The starting design is an 84-residue minibinder that sets its second and fourth helices against nucleoid-associated protein GX032_00395 from a Mycoplasmatota bacterium.

Target sequence: MNMQAMMQQAQKIQKEIAKAKNEINDKEFEITKSFITVKANGKKEIIKLNINEKNLNEEDIDILEDLLTVTINELFKKIDQETESKLGKYGIGSLGF

Starting design: GEEERARAAEREVRSILGTGLLDLVPPRQIRRLARHIARLGEEEGEEILDSLRSEVVDVAAIEDPLERRAMARELPFRLAIMNQ

The predicted pose of the binder on its target:
């Protein structure tokens, strides 16, 4: 393999990585836990937070906070798993960006 | 009466939660669920208790302690409030 072919292959891989990153960044992810639904994009920007319970009182705020925390963390874990699935073959999964 | 049934339901809810989840659940939520059960007919109340028994197994199996705590704390609330 000559130097020109090696440079073309590197450029191809760079384009594949950029495309995969953009697809992940634009993808929307959603998790529902109990009365909580959270939607975010692959950049981990929260797009929508829905609390589907009308009978929450002041005394129930701790339950809501607990549930929100674990739901959001699970959603971000789902995004990290998708990032690893798409970018792991390039050695740059979610931990590498 | 209803108060006696609520006390019996509270004992049963606490028994179902057991030593694993009981300490995580706010006592107010246990009492709320017990009162809800006590206001229902015997069959409807037992259906709620059966749902609790089934879900406690799933919640107790959650490995992440923060997730297990959150799901344990919301469980009696959801059974008492949601779908009323």
């Amino acid at each position: 393999m000559n130097m020109q072919a090696m440079m073309q292959q590197a450029q191809k891989i760079q384009k594949e990585i950029a495309k995969a990153k953009n697809e992940i960044n634009d993808k929307e992810f959603e998790i529902t836990k109990s009365f909580i639904t959270v939607k975010a994009n692959g950049k981990k920007e929260i797009i929508k937070l829905n609390i589907n319970e009308k009978n929450l009182n002041e005394e129930d705020i701790d339950i809501l906070e607990d549930l929100l925390t674990v739901t959001i963390n699970e959603l971000f874990k789902k995004i990290d798993q998708e990032t690893e699935s798409k970018l792991g073959k390039y050695g740059i999964g979610s931990l590498g960006f | 009466g209803e108060e006696e049934r609520a006390r019996a339901a509270e004992r049963e809810v606490r028994s179902i939660l057991g030593t694993g989840l009981l300490d995580l659940v706010p006592p107010r939520q246990i009492r709320r669920l017990a009162r809800h059960i006590a206001r229902l007919g015997e069959e409807e109340g037992e259906e709620i208790l059966d749902s609790l028994r089934s879900e406690v197994v799933d919640v107790a199996a959650i490995e992440d302690p923060l997730e297990r705590r959150a799901m344990a704390r919301e469980l009696p609330f959801r059974l008492a409030i949601m779908n009323q």

From binder helix 2, R28, Q29 and R32 reach target E59, D60 and I63. On helix 4, R69 and R73 face target D62 and D66, A70 rests against target V70, and F77 settles among target F35, L56 and I63. Every structure and outcome here reflects a computer model's picture of the interface, and none comes from an experiment.

Each round makes swaps in the parent sequence, the best binder so far, and only a predicted improvement is carried forward.

## Round 1: L66->N and F77->N

On helix 4, L66 grazes target V70, while F77 lies against target F35, E53, L56, D60 and I63. With asparagine at both positions, the predicted effect is strongly negative. No reliable bound arrangement emerges. Losing the well-surrounded ring is the likelier cause, though the swaps are not tested separately.

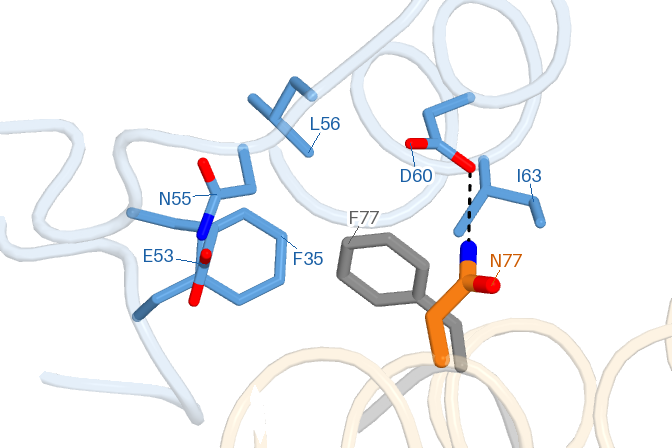
F77->N, with the old side chain in gray, the new one in orange, and target residues including F35, L56 and I63 in blue. These views use one predicted model apiece and draw its polar contacts as dashes; a bond that most other predictions lack is treated as absent in the text.

## Round 2: R28->L and E74->K

Binder R28 leans on target E59, and binder E74 hydrogen-bonds to target S34. The variant is predicted to bind far worse and cannot be placed with confidence. Either removing a positive charge beside acidic residues or reversing the charge next to S34 could be responsible.

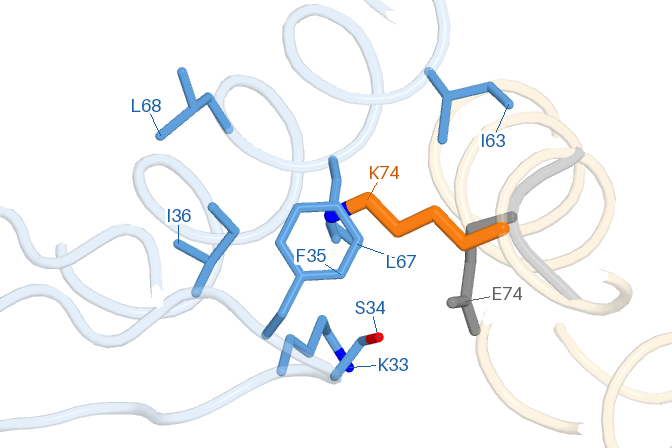
E74->K, laid onto the parent's pose, near target K33, S34 and L67.

## Round 3: R32->Y and F77->L

R32 forms a salt bridge with target D60, which also borders the patch holding binder F77. Predicted binding is much worse, with no dependable pose. Tyrosine cannot supply the charge, and leucine is hydrophobic but lacks the broad face of a ring, so both swaps may contribute.

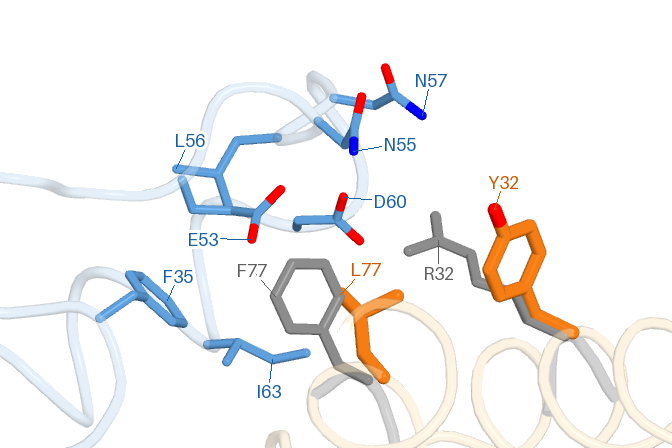
F77->L and R32->Y, laid onto the parent's pose, near target F35, L56 and D60.

## Round 4: R28->N and R78->F

R28 contacts target E59, and R78, on helix 4, only brushes target S34. The pair has a strongly negative predicted effect, and the binder's placement becomes uncertain. These modest contacts hardly explain so large a drop, although shedding positive charge against an acidic site may matter.

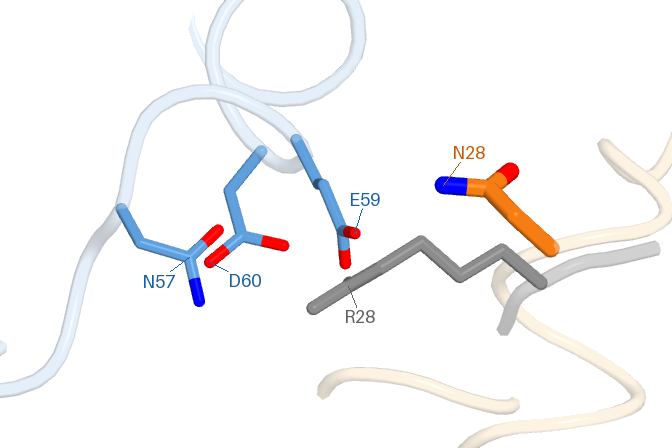
R28->N beside target N57, E59 and D60.

## Round 5: R28->H

Here the arginine lying against target E59 changes alone. Predicted binding is essentially unchanged. H28 still rests on E59 and hydrogen-bonds to its backbone, while binder E74 gains contact with target L67. Arginine thus appears replaceable here, at least by a residue that keeps hold of E59.

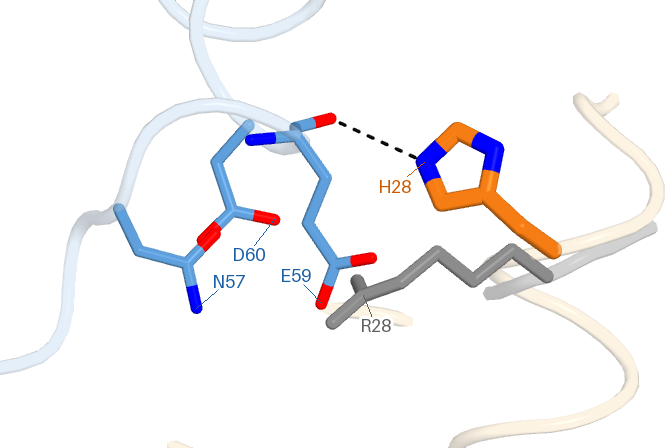
R28->H beside target N57, E59 and D60.

## Round 6: I81->V

I81, at the end of helix 4, touches target N55. Shortening it to valine has a neutral predicted effect. V81 reaches the same residue, suggesting that isoleucine's extra carbon adds little.

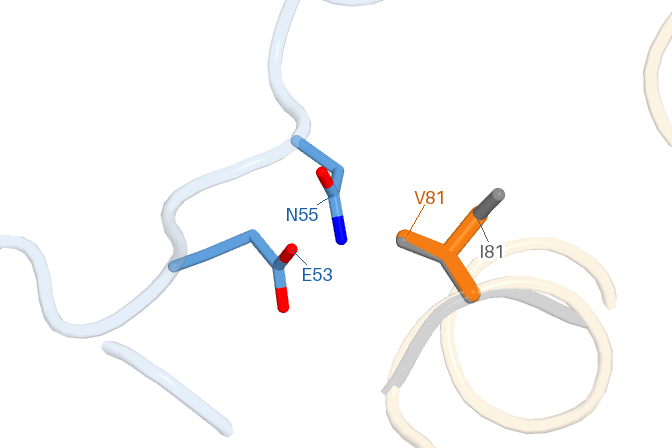
I81->V near target E53 and N55.

## Round 7: A60->E

Binder A60 sits on helix 3 without a lasting target contact. The variant is predicted to bind about as well as the parent sequence, still the starting design. Glutamate finds no steady partner either, which probably explains why its charge is tolerated.

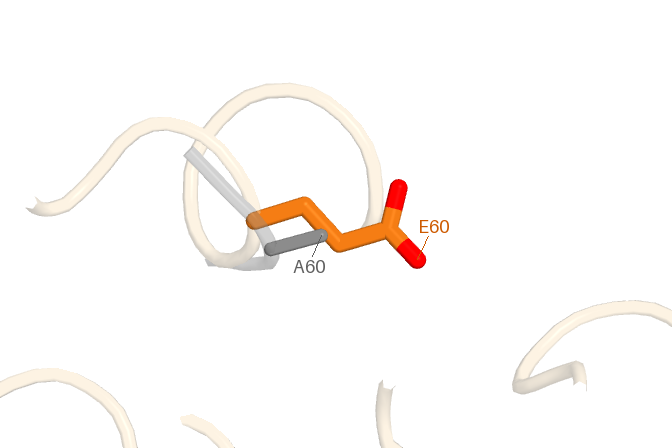
A60->E, with no target residue close enough to draw.

## Round 8: I81->V and M82->K

I81 meets target N55, and M82, in the loop after helix 4, lies on target F35. The predicted effect is positive, and both swaps enter the parent sequence. V81 keeps its contact, whereas K82 has no persistent one. Because valine alone is neutral, the gain seems to come from lysine or the combination. The contacts do not explain it, though added positive charge might suit this acidic surface at longer range.

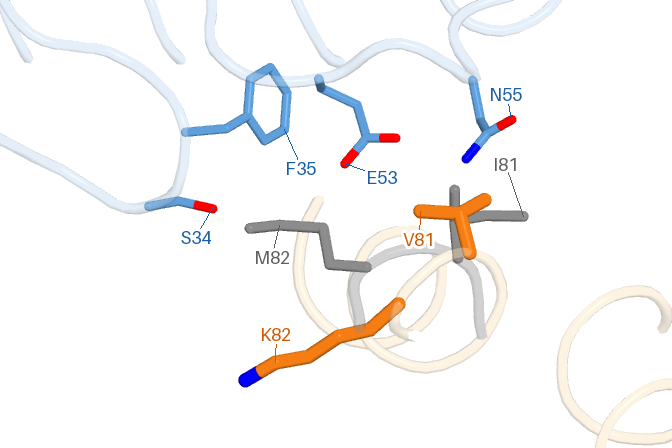
I81->V and M82->K near target S34, F35, E53 and N55.

## Round 9: E67->L and R73->K

Binder E67 pairs with target K33 but sits near the like charge of target E74. R73 makes salt bridges to target D62 and D66. Together the swaps leave predicted binding about level, so neither is kept. The new leucine packs against target K33 and V70, and lysine preserves the aspartate bridges. At position 67, added packing and relief from repulsion may offset the lost ion pair.

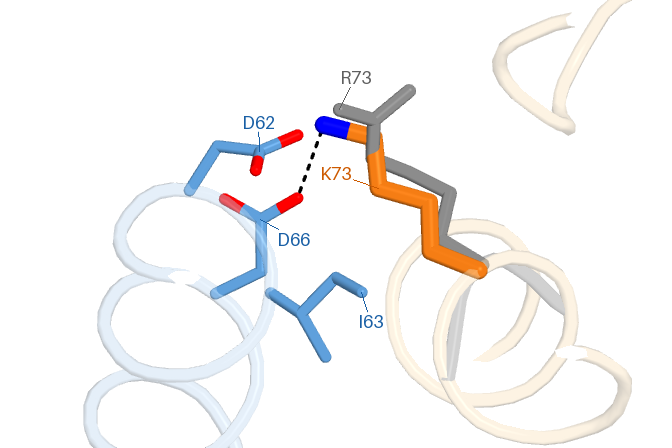
R73->K facing target D62, I63 and D66.

## Round 10: Q29->F and E74->R

Binder Q29 and E74 hydrogen-bond to target D60 and S34, respectively. This design is predicted to bind far worse, and no convincing complex forms. Phenylalanine cannot replace glutamine's hydrogen bond. As in round 2, a positive charge at binder position 74 is also suspect, perhaps because target K33 is nearby, but neither round isolates it.

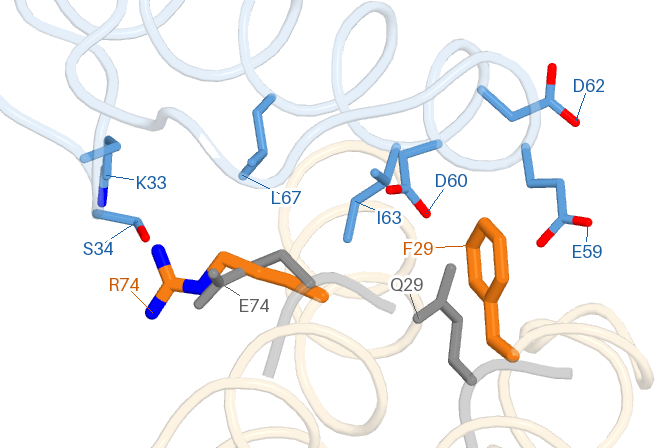
E74->R and Q29->F with target K33, S34, D60 and I63.

## Round 11: F77->N and V81->Y

F77 nestles among target F35, E53, L56 and D60, while V81 touches target N55. The predicted effect is negative. N77 hydrogen-bonds to D60 and Y81 stays on N55, but binder Q29 loses its bond to D60. A polar contact seems a poor exchange for the ring's packing, although the decline is milder than in round 1.

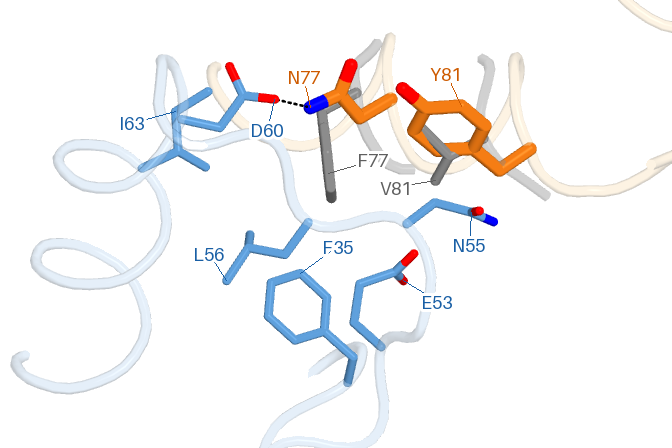
F77->N and V81->Y near target F35, N55, L56 and D60.

## Round 12: R73->K and P76->V

R73 bridges target D62 and D66, and P76 lies within helix 4 without a regular target partner. The variant is predicted to bind better and becomes the parent sequence.

K73 keeps the bridges and adds packing against target I63, while V76 stays out of steady contact. Binder Q29, L66 and M71 gain contacts with target I63, V70 and K33, respectively, though binder R78 loses a hydrogen bond to target S34. Proline interrupts a helix's backbone hydrogen bonding, so replacing it may help helix 4 settle. That would fit the neutral result with R73->K in round 9, but neither swap is tested alone.

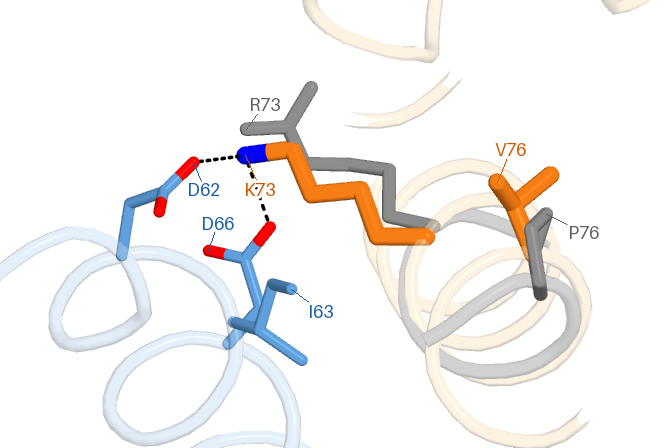
R73->K and P76->V with target D62, I63 and D66.

## Round 13: A70->R and Q84->D

A70 fits against target D66 and V70, and the terminal Q84 skims target K54 and N55. The predicted effect is strongly negative, leaving no trustworthy pose. Arginine may be too bulky for alanine's space, though the new acid at the tail could share the blame.

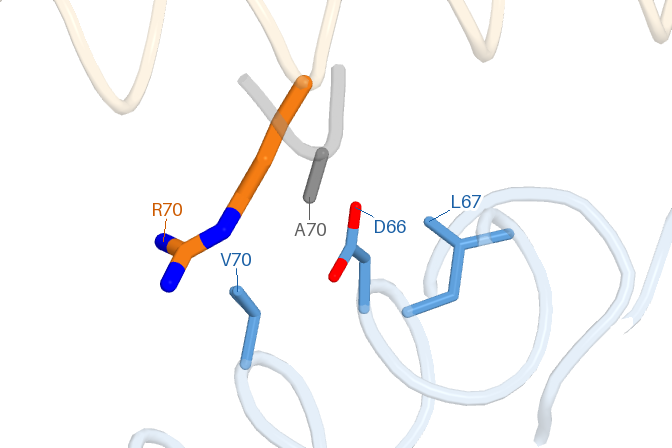
A70->R beside target D66, L67 and V70.

## Round 14: K73->W and V81->N

K73 pairs with target D62 and D66 and lies along target I63, while V81 contacts target N55. Binding is predicted to be far worse. W73 touches D62 and I63 but forms no salt bridge, and binder A70 parts from target V70. Since N81 still meets N55, exchanging a charge for a bulky ring at position 73 is the more plausible cause.

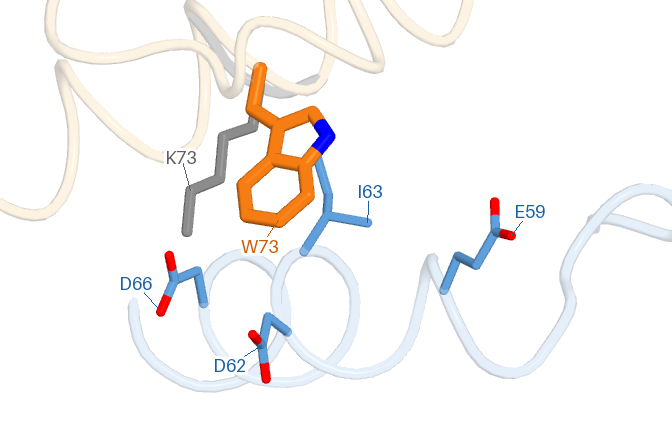
K73->W among target E59, D62, I63 and D66.

## Round 15: E67->N and A70->G

Binder E67 forms an ion pair with target K33, and A70 presses on target D66 and V70. These swaps have a large negative predicted effect. N67 touches V70 without the ion pair, G70 scarcely reaches the target, and binder L66 loses its contact with V70. Glycine removes a packing methyl group and tends to loosen helices, which may compound the lost salt bridge.

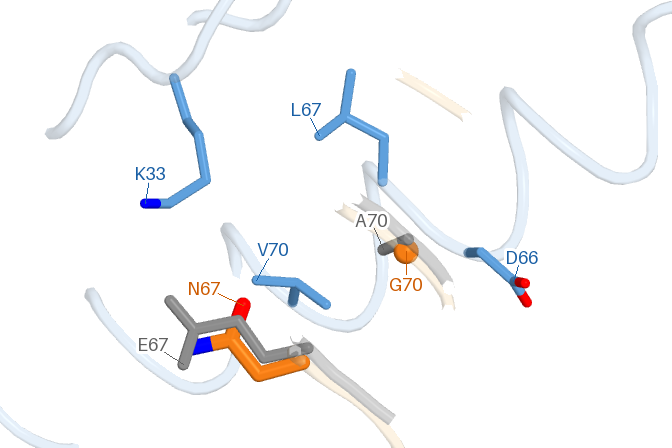
A70->G and E67->N near target K33, D66, L67 and V70.

## Round 16: R32->E and K73->S

R32 is bridged to target D60, and K73 to target D62 and D66. The resulting binder is predicted to bind worse. E32 puts negative charge beside target E59 and D60, while S73 retains only the contact with target I63. Lost attraction and new repulsion probably act together.

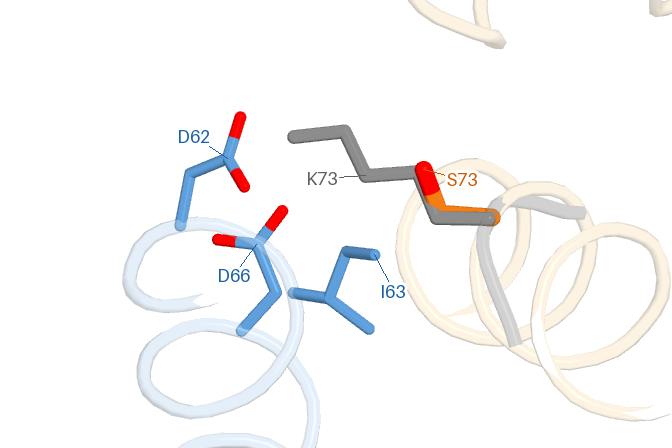
K73->S facing target D62, I63 and D66.

## Round 17: V81->I

V81, resting on target N55, returns to its original isoleucine. The predicted effect is negligible, so valine stays. I81 touches target E53 as well as N55, a reminder that an extra contact need not improve a design.

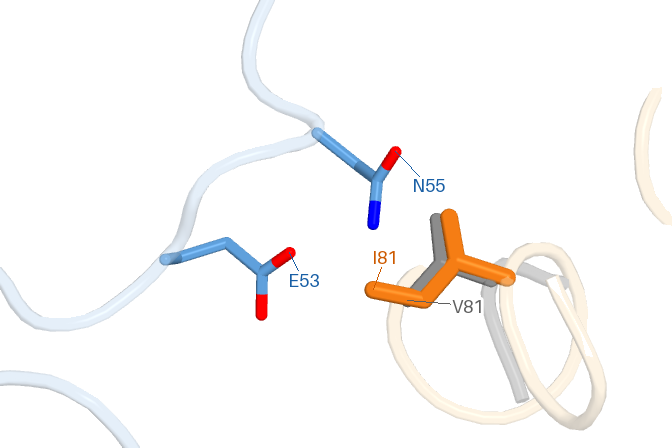
V81->I near target E53 and N55.

## Round 18: Q29->H

Q29, on helix 2, hydrogen-bonds to target D60 and leans on target I63. With histidine, the design is predicted to bind better, and the swap is kept. H29 maintains the I63 contact but hydrogen-bonds to target D62 instead. Its polar ring may suit this boundary between acidic and hydrophobic surface, offering both a bonding nitrogen and a flat face.

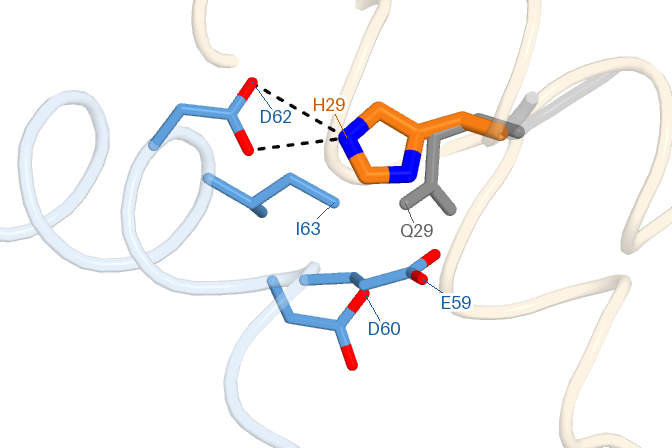
Q29->H among target E59, D60, D62 and I63.

## What the predictions favor

The best design carries Q29->H, R73->K, P76->V, I81->V and M82->K, and is predicted to bind far better than the start, with a confidently modelled interface.

Final design: GEEERARAAEREVRSILGTGLLDLVPPRHIRRLARHIARLGEEEGEEILDSLRSEVVDVAAIEDPLERRAMAKELVFRLAVKNQ

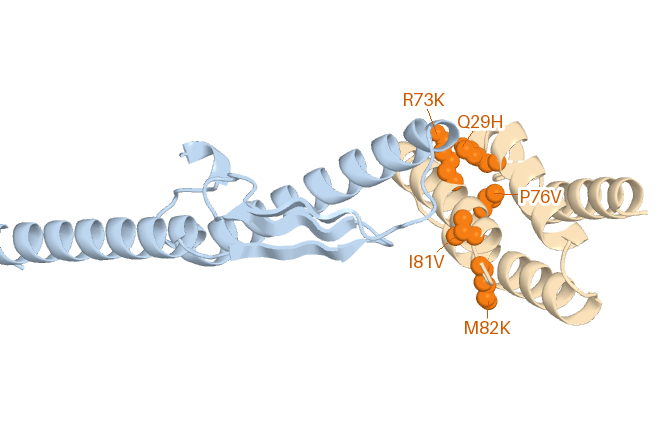
The final complex, with the target in pale blue, the binder in pale orange, and side chains that differ from the start as orange spheres.

The predictions favor positive side chains at binder positions 32, 69 and 73, facing target D60, D62 and D66, with histidine at 29 to combine hydrogen bonding and packing. They also favor phenylalanine at 77 against target F35, L56 and I63, a compact alanine at 70 against target V70, and glutamate at 74 beside target S34. Binder V76 and K82 accompany gains without steady contacts of their own. There is latitude at position 28, for arginine or histidine, and at 81, for valine or isoleucine.

The warnings come from paired swaps and are less certain individually. The predictions argue against removing the ring at binder position 77, placing a bulky residue or glycine at 70, making 74 positive, or stripping away the positive charges that face the target's aspartates.